# A nanobody against a flavobacterial LysR family regulator

The target is a LysR family transcriptional regulator from Flavobacteriia, possibly a single domain of the protein.

Target sequence: MDEQQAFQIECRVWINSNNESFLGKGRITLLKNIQHYGSISKAAKEMGMSYKKAWSLVSSMNSKFKIPLVIGSVGGTNGGGSCLSETGRSLINIYDSIIDSNQEFLKNELQKLDIIA

The binder is a nanobody, numbered sequentially along its chain and not by an antibody scheme.

Starting sequence: QVQLQESGGGLVQAGGSLRLSCTTSGLTSSKINYSWFRQAPGEEREFVGAIMYTGGITDYADSVKGRFTISRDNAKNTFYLQMNSLKTEDTAVYYCAALVQSPSDPDDADEYWGQGTQVTVSS

The predicted pose of the binder on its target:
């Protein structure tokens, strides 16, 4: 078998809520960047996302949970800031776990194609 | 008929303070994210700060962090930008904006802008 002819599976995973798109790679990436930069506007800039879209997505995600996913950071007397709630951090971990498990499953299934090719 | 009107702009000496107000009318939702932007001549419009209706979130551009504070008074349908320790580079037209979550698509928002108010900081 020629190694340059190896097959690869590409997959996109997102979670719906009430038949609407709720959580996918884009929103998870935004949450990760908010956690890293401590700011919605900086997270948006890093992703090449408009301020309008970033704030709309955060507002939408926060509206779907009893506990907001993104909250104001502690000690922000000199200029605000944002961070993730416990729920927000848990959602990142859950999503990443789903992706990791799915990738392992798909890798194993793809080996069946390599055998018969 | 949504309207936003800025007021409180003017001329101020460097190191001074100014408080901008944005009065809103025609907004039917309590779930409104408010923001301030500014634009100097020949420059692109720049984010200054924002306050979200939920989560206790405020955010500021690095250039103004620690000097500017955004706040709101829902009873007066007004939000504010308190500007302290002003610098000549803060000279710009300041715009207020409201993002109202779309009733038909919660991932989208209707965007409303004020007319702008001039802030000039002299040395």
């Amino acid at each position: 078998m020629d190694e340059q002819q190896a097959f690869q599976i590409e997959c996109r995973v997102w979670i719906n809520s009430n038949n609407e798109s709720f959580l996918g790679k884009g929103r998870i990436t935004l949450l990760k960047n908010i956690q890293h930069y401590g700011s919605i506007s900086k997270a948006a800039k890093e992703m090449g996302m408009s301020y309008k879209k970033a704030w709309s997505l955060v507002s939408s995600m926060n509206s779907k949970f009893k506990i907001p996913l993104v909250i104001g950071s502690v000690g922000g007397t000199n200029g605000g800031g944002s961070c993730l709630s416990e729920t927000g951090r848990s959602l990142i971990n859950i999503y990443d776990s789903i992706i990791d498990s799915n990738q392992e499953f798909l890798k194993n299934e793809l080996q069946k194609l390599d055998i018969i090719a | 008929q949504v309207q936003l009107q800025e007021s409180g702009g003017g001329l101020v000496q460097a190191g001074g303070s100014l408080r901008l107000s944005c009065t809103t009318s025609g907004l039917t939702s309590s779930k409104i994210n408010y923001s301030w932007f500014r634009q100097a001549p020949g420059e692109e419009r720049e984010f200054v700060g924002a306050i979200m209706y939920t989560g206790g979130i405020t955010d500021y551009a690095d250039s103004v962090k620690g000097r500017f504070t955004i706040s709101r008074d829902n009873a007066k349908n007004t939000f504010y930008l308190q500007m302290n320790s002003l610098k000549t580079e803060d000279t710009a037209v300041y715009y207020c904006a409201a993002l109202v979550q779309s009733p038909s698509d919660p991932d989208d928002a209707d965007e409303y802008w004020g007319q702008g108010t001039q802030v000039t900081v002299s040395s």

The site is largely helical, taking in target Ile40 to Lys42 and Tyr51 to Lys64, with neighbouring strands and a glycine-rich loop. All structures and binding outcomes here are computed predictions, with no assay behind them. Each mutant is compared with the parent, meaning the best design so far.

## CDR2 and its neighbours

G55Y adds an aromatic side chain in CDR2, where binder Gly55 makes a backbone hydrogen bond with target Gly72. The substitution is predicted to improve binding, and the mutant becomes the parent. Tyr55 keeps that bond and rests against target Asn62 and Pro68, probably covering surface that glycine cannot reach. Binder Asn33 also gains a hydrogen bond to target Tyr51.

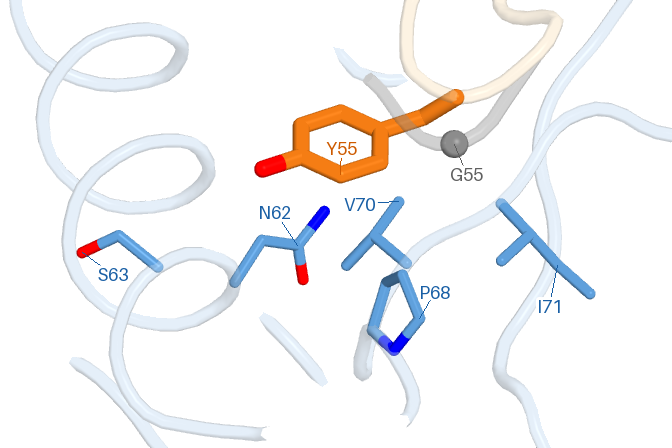
G55Y beside target Asn62 and Pro68, with the old side chain in gray, the new in orange and target residues in blue. Dashes in these pictures mark polar contacts in a single prediction; the text counts only contacts that most of the models share.

The next mutant combines N33F, G56Y, I57D and D59Y. Besides Asn33, these replace binder Gly56, which grazes target Gly72 and Ser73; Ile57, which lies against target Ile40, Val70 and Ile71; and Asp59, which hydrogen-bonds to target Ser39, Ile40 and Ser41. By the model, it is far less likely to bind. No reliable pose emerges. Charge in a hydrophobic patch and lost hydrogen bonds are both plausible causes.

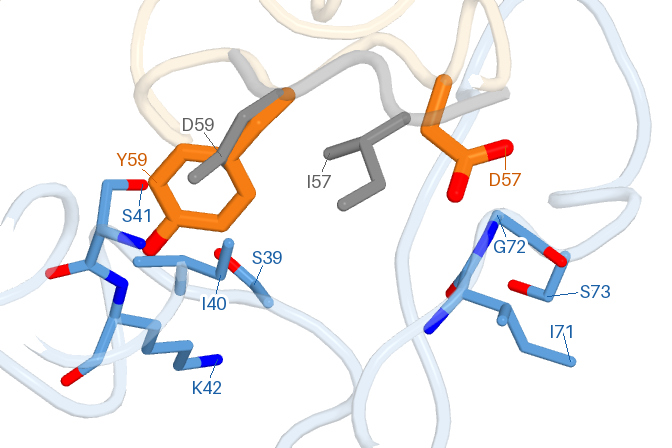
D59Y and I57D overlaid on the parent's pose, near target Ser39, Ile40, Ser41 and Ile71.

A50E, G56Y and D59Y pair the same two tyrosines with a change at binder Ala50, which touches target Tyr51. The set is predicted to impair binding severely. The model cannot place the nanobody with confidence even with Ile57 intact, though the shared tyrosines and the new charge cannot be judged separately.

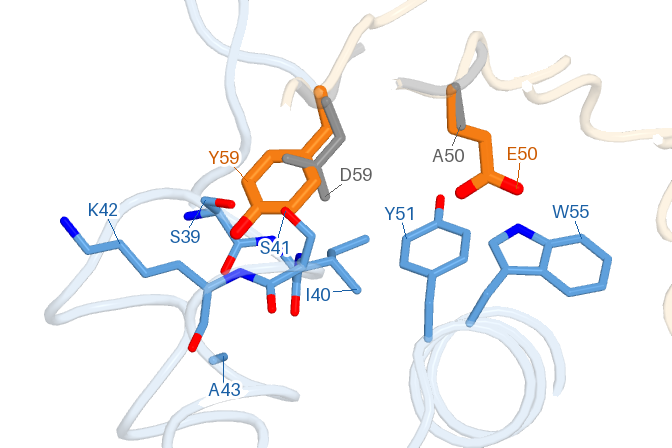
D59Y and A50E overlaid on the parent's pose, near target Ser39, Ser41, Tyr51 and Trp55.

D59E lengthens the binder's acid at target Ser39 to Ser41 by one carbon. This mutant is less likely to bind, by the model, and is dropped. Glu59 keeps the hydrogen bonds and adds one to target Ser82, but binder Asn33 and Ala50 lose contact with target Tyr51. The longer side chain may disturb the fit nearby.

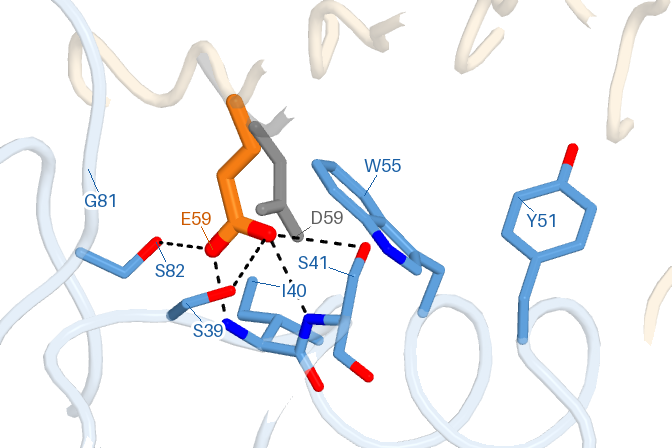
D59E with target Ser39, Ile40, Ser41 and Ser82.

## CDR2 and CDR3

Y55F, D108V and E111D alter the binder's tyrosine on target Asn62 and Pro68, an aspartate that brushes target Lys52 and Ser56, and a glutamate salt-bridged to that lysine. Together they are predicted to impair binding greatly, leaving no dependable pose. A shorter acid might miss the lysine, but the lost hydroxyl or the new valine could also matter.

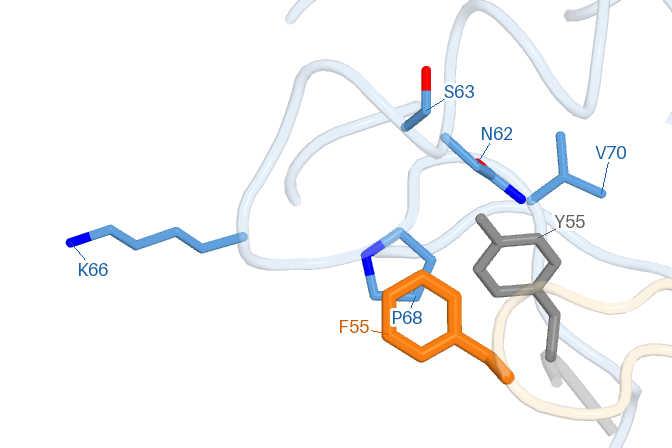
Y55F near target Asn62, Ser63 and Pro68.

Y55R, D59N and P106I replace the same tyrosine, the hydrogen-bonding Asp59, and binder Pro106, which lightly touches target Glu20, Ser56 and Ser60. The model finds this mutant much less likely to bind and gives it no convincing pose. Asparagine resembles aspartate in shape, so losing the charge may hurt, although nothing here isolates that effect.

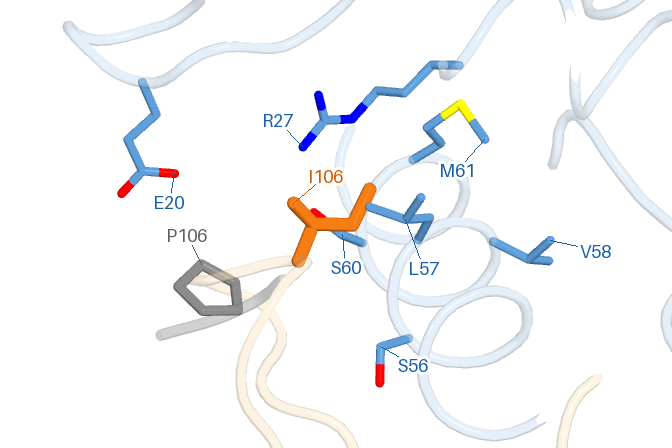
P106I overlaid on the parent's pose, near target Glu20, Ser56 and Ser60.

T58Q changes binder Thr58, whose backbone and side chain both hydrogen-bond to the backbone of target Gly81. Predicted binding is essentially unchanged, so the parent stays. Gln58 retains only the bond between backbones, suggesting that the threonine hydroxyl contributes little.

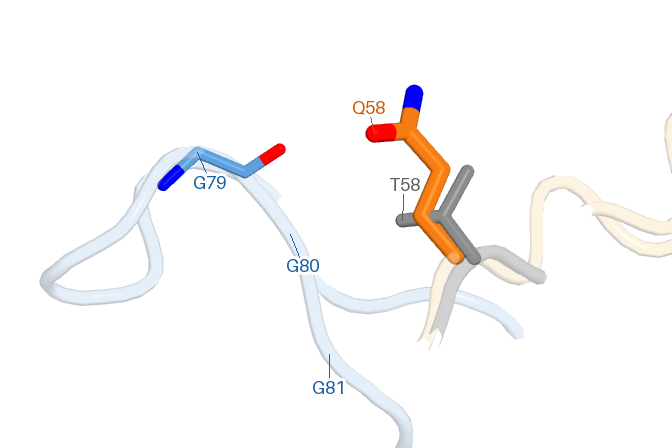
T58Q beside target Gly79, Gly80 and Gly81.

K31R, Y55G, Q101R and E111M come next. Binder Lys31 and Gln101 skim target Trp55 and Ser63, Tyr55 covers target Asn62 and Pro68, and Glu111 pairs with target Lys52. The combination is predicted to impair binding sharply. The pose shifts, Gly55 makes no lasting contact, and Met111 touches the lysine without a salt bridge. Undoing the helpful tyrosine probably contributes.

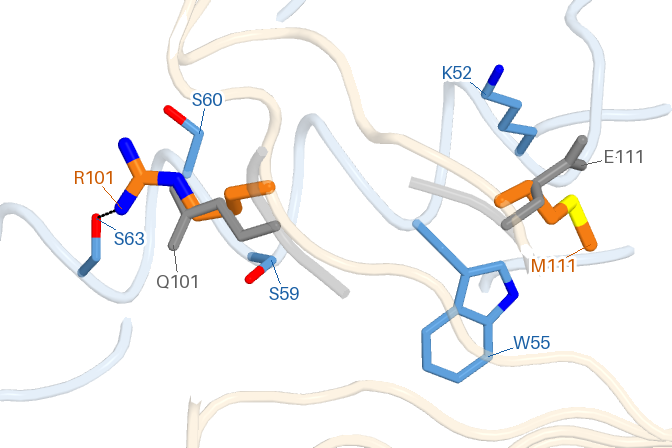
Q101R and E111M with target Lys52, Trp55, Ser59 and Ser63.

T58Q, D59E and Q101R bring together earlier substitutions, at binder residues facing target Gly81, Ser39 to Ser41, and the helix around Ser59, respectively. This mutant is more likely to bind, by the model, and becomes the parent. Glu59 again reaches target Ser82, Arg101 hydrogen-bonds to target Ser59, and binder Ile32 and Phe37 gain helix contacts. Since neither T58Q nor D59E helps alone, the gain may come from Arg101 or from the combination.

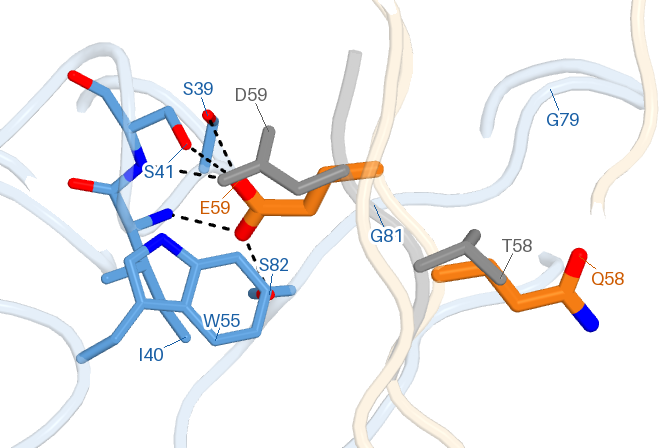
D59E and T58Q with target Ser39, Ser41, Gly81 and Ser82.

E59V, L99Y and P106G replace the binder's glutamate among the target serines, a leucine against target Tyr51 and Lys52, and the proline near target Ser56 and Ser60. A large impairment of binding is predicted, with no trustworthy pose. Valine's side chain cannot hydrogen-bond, which is a likely cause, though added bulk and flexibility in CDR3 may contribute.

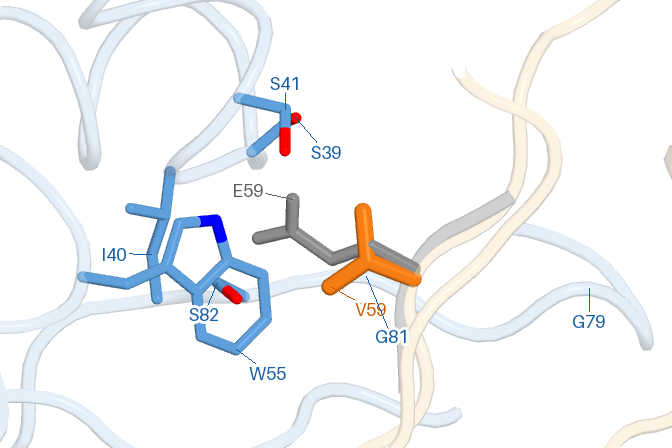
E59V overlaid on the parent's pose, near target Ser39, Ser41 and Ser82.

Y53R, S104R, P106S and E111M act at the margins. Binder Tyr53 and Ser104 have no stable contacts, Pro106 grazes the target helix, and Glu111 now only brushes target Tyr51 and Lys52. The set is predicted to improve binding, and all four are carried forward. Met111 settles against target Tyr51, a reasonable partner for a hydrophobic side chain, and binder Leu99 moves from that ring to target Trp55. Neither arginine makes steady contact, and no single substitution can be credited.

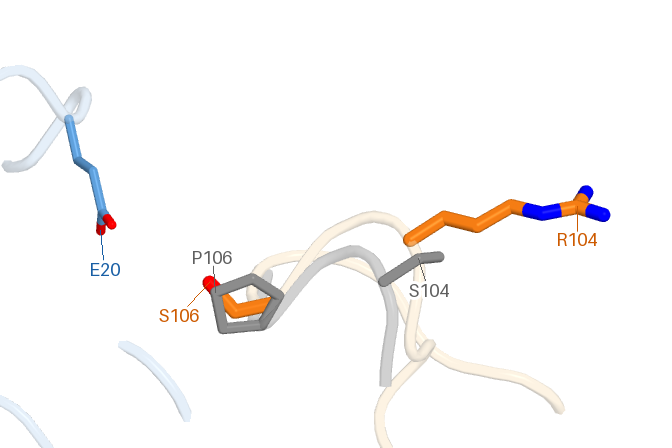
P106S and S104R with target Glu20.

## Along the target's Tyr51 helix

N33L, A50F, Y55L and M111Q change binder Asn33 and Met111, both on target Tyr51; Ala50, now on target Trp55; and Tyr55, on target Asn62 and Pro68. By the model, the mutant is far less likely to bind. Gln111 hydrogen-bonds to target Tyr51, but Leu33 cannot, Leu55 loses target Asn62, and Phe50 finds no steady partner. Binder Ile32 also leaves the helix, so the fit may be loosening in several places.

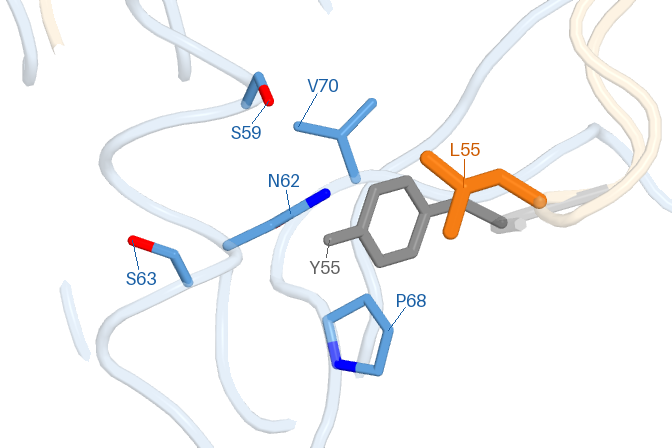
Y55L near target Asn62, Ser63 and Pro68.

R101S shortens the binder arginine that hydrogen-bonds to target Ser59. The mutant is about as likely to bind, by the model, and the parent is kept. Ser101 makes no lasting contact, so the arginine's bond appears dispensable in this parent.

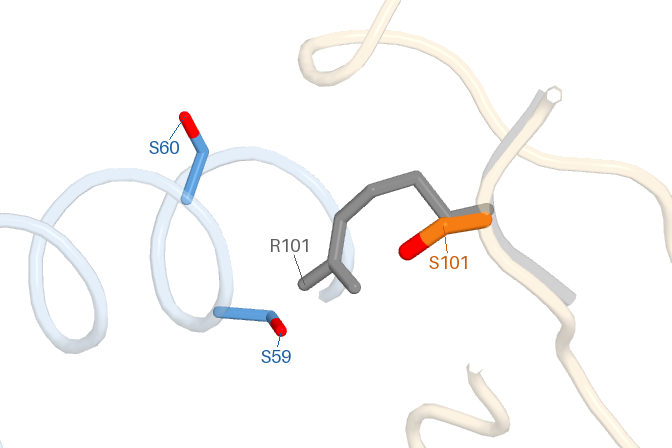
R101S near target Ser59 and Ser60.

N33H, A50W, R101T and D108Q affect binder residues that contact target Tyr51, Trp55, Ser59 and, faintly, Ser56, respectively. They are predicted to impair binding heavily, and the pose becomes uncertain. Given the tolerance just seen at position 101, crowding around the target's aromatic rings by histidine or tryptophan is a likelier explanation, though unproven.

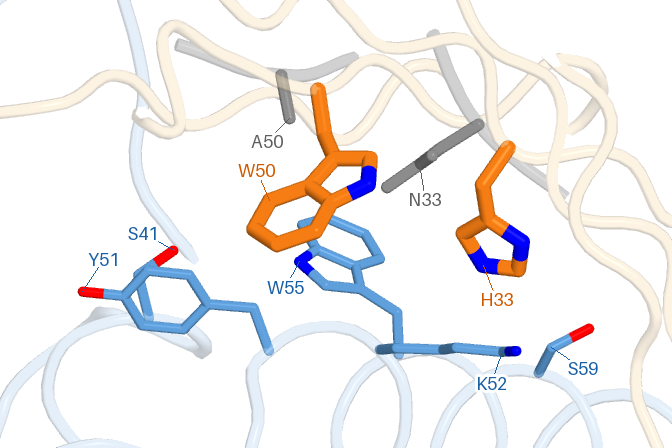
A50W and N33H with target Tyr51, Lys52 and Trp55.

## The target's Ser39 to Ser41 patch

E59T puts a short, neutral side chain in place of binder Glu59, which hydrogen-bonds to target Ser39, Ser41 and Ser82 and to the backbone of Ile40 and Ser41. This alone makes the nanobody much less likely to bind, by the model, with no credible pose. A hydroxyl probably cannot replace a carboxylate that accepts hydrogen bonds from several directions at the start of a helix.

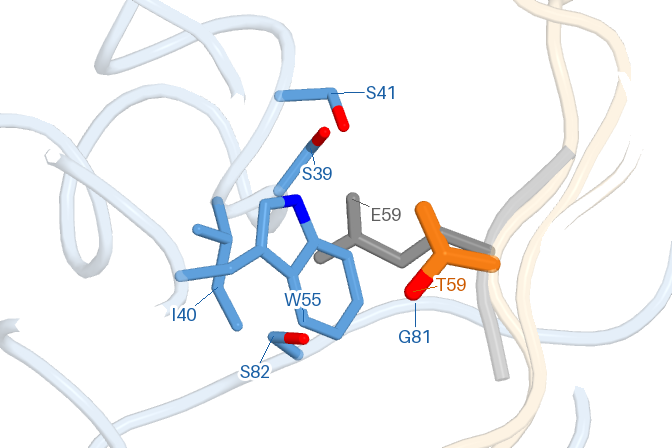
E59T overlaid on the parent's pose, near target Ser39, Ile40, Ser41 and Ser82.

E59F places an aromatic ring at the same binder position, where the glutamate also lies against target Trp55. It is predicted to impair binding drastically, and the model settles on no firm pose. Any packing the ring offers apparently cannot make up for leaving the target's hydroxyls and backbone amides without a partner.

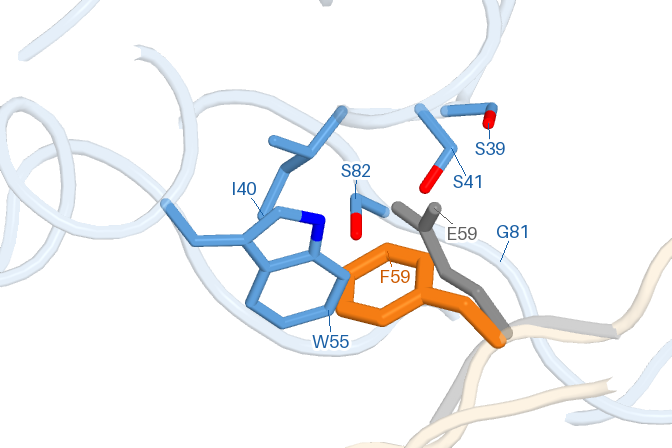
E59F overlaid on the parent's pose, near target Ser39, Ser41, Trp55 and Ser82.

## The whole interface

The best design carries Y53R, G55Y, T58Q, D59E, Q101R, S104R, P106S and E111M. It has a confidently modelled interface and is predicted to be far more likely to bind than the starting nanobody.

Final sequence: QVQLQESGGGLVQAGGSLRLSCTTSGLTSSKINYSWFRQAPGEEREFVGAIMRTYGIQEYADSVKGRFTISRDNAKNTFYLQMNSLKTEDTAVYYCAALVRSPRDSDDADMYWGQGTQVTVSS

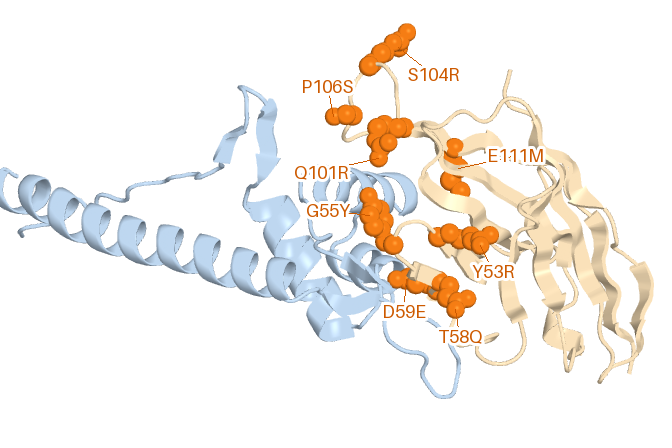
The final complex, with the target pale blue, the binder pale orange and side chains that differ from the start as orange spheres.

The predictions most clearly favor an acid at binder position 59, facing target Ser39 to Ser41. Aspartate and glutamate both serve, with the preference depending on the other substitutions present. They also favor tyrosine at binder position 55, against target Asn62 and Pro68. The modelled interface keeps hydrophobic Ile57 on target Ile40, Val70 and Ile71, and backbone bonds from binder positions 55 and 58 to target Gly72 and Gly81.

Target Tyr51 and Trp55 are covered by binder Asn33, small Ala50, and hydrophobic Phe37, Phe47, Met52, Leu99 and Met111. Binder Asp62 and Asp107 form salt bridges with target Lys42 and Arg27, respectively, although neither is tested by substitution. Binder positions 58 and 101 tolerate some change.

The main thing to avoid is a neutral side chain at binder position 59. Bulky or charged residues at 50, a charge at 57 and replacement of Asn33 also look unfavorable in the predictions, but that evidence comes only from mutants with several substitutions.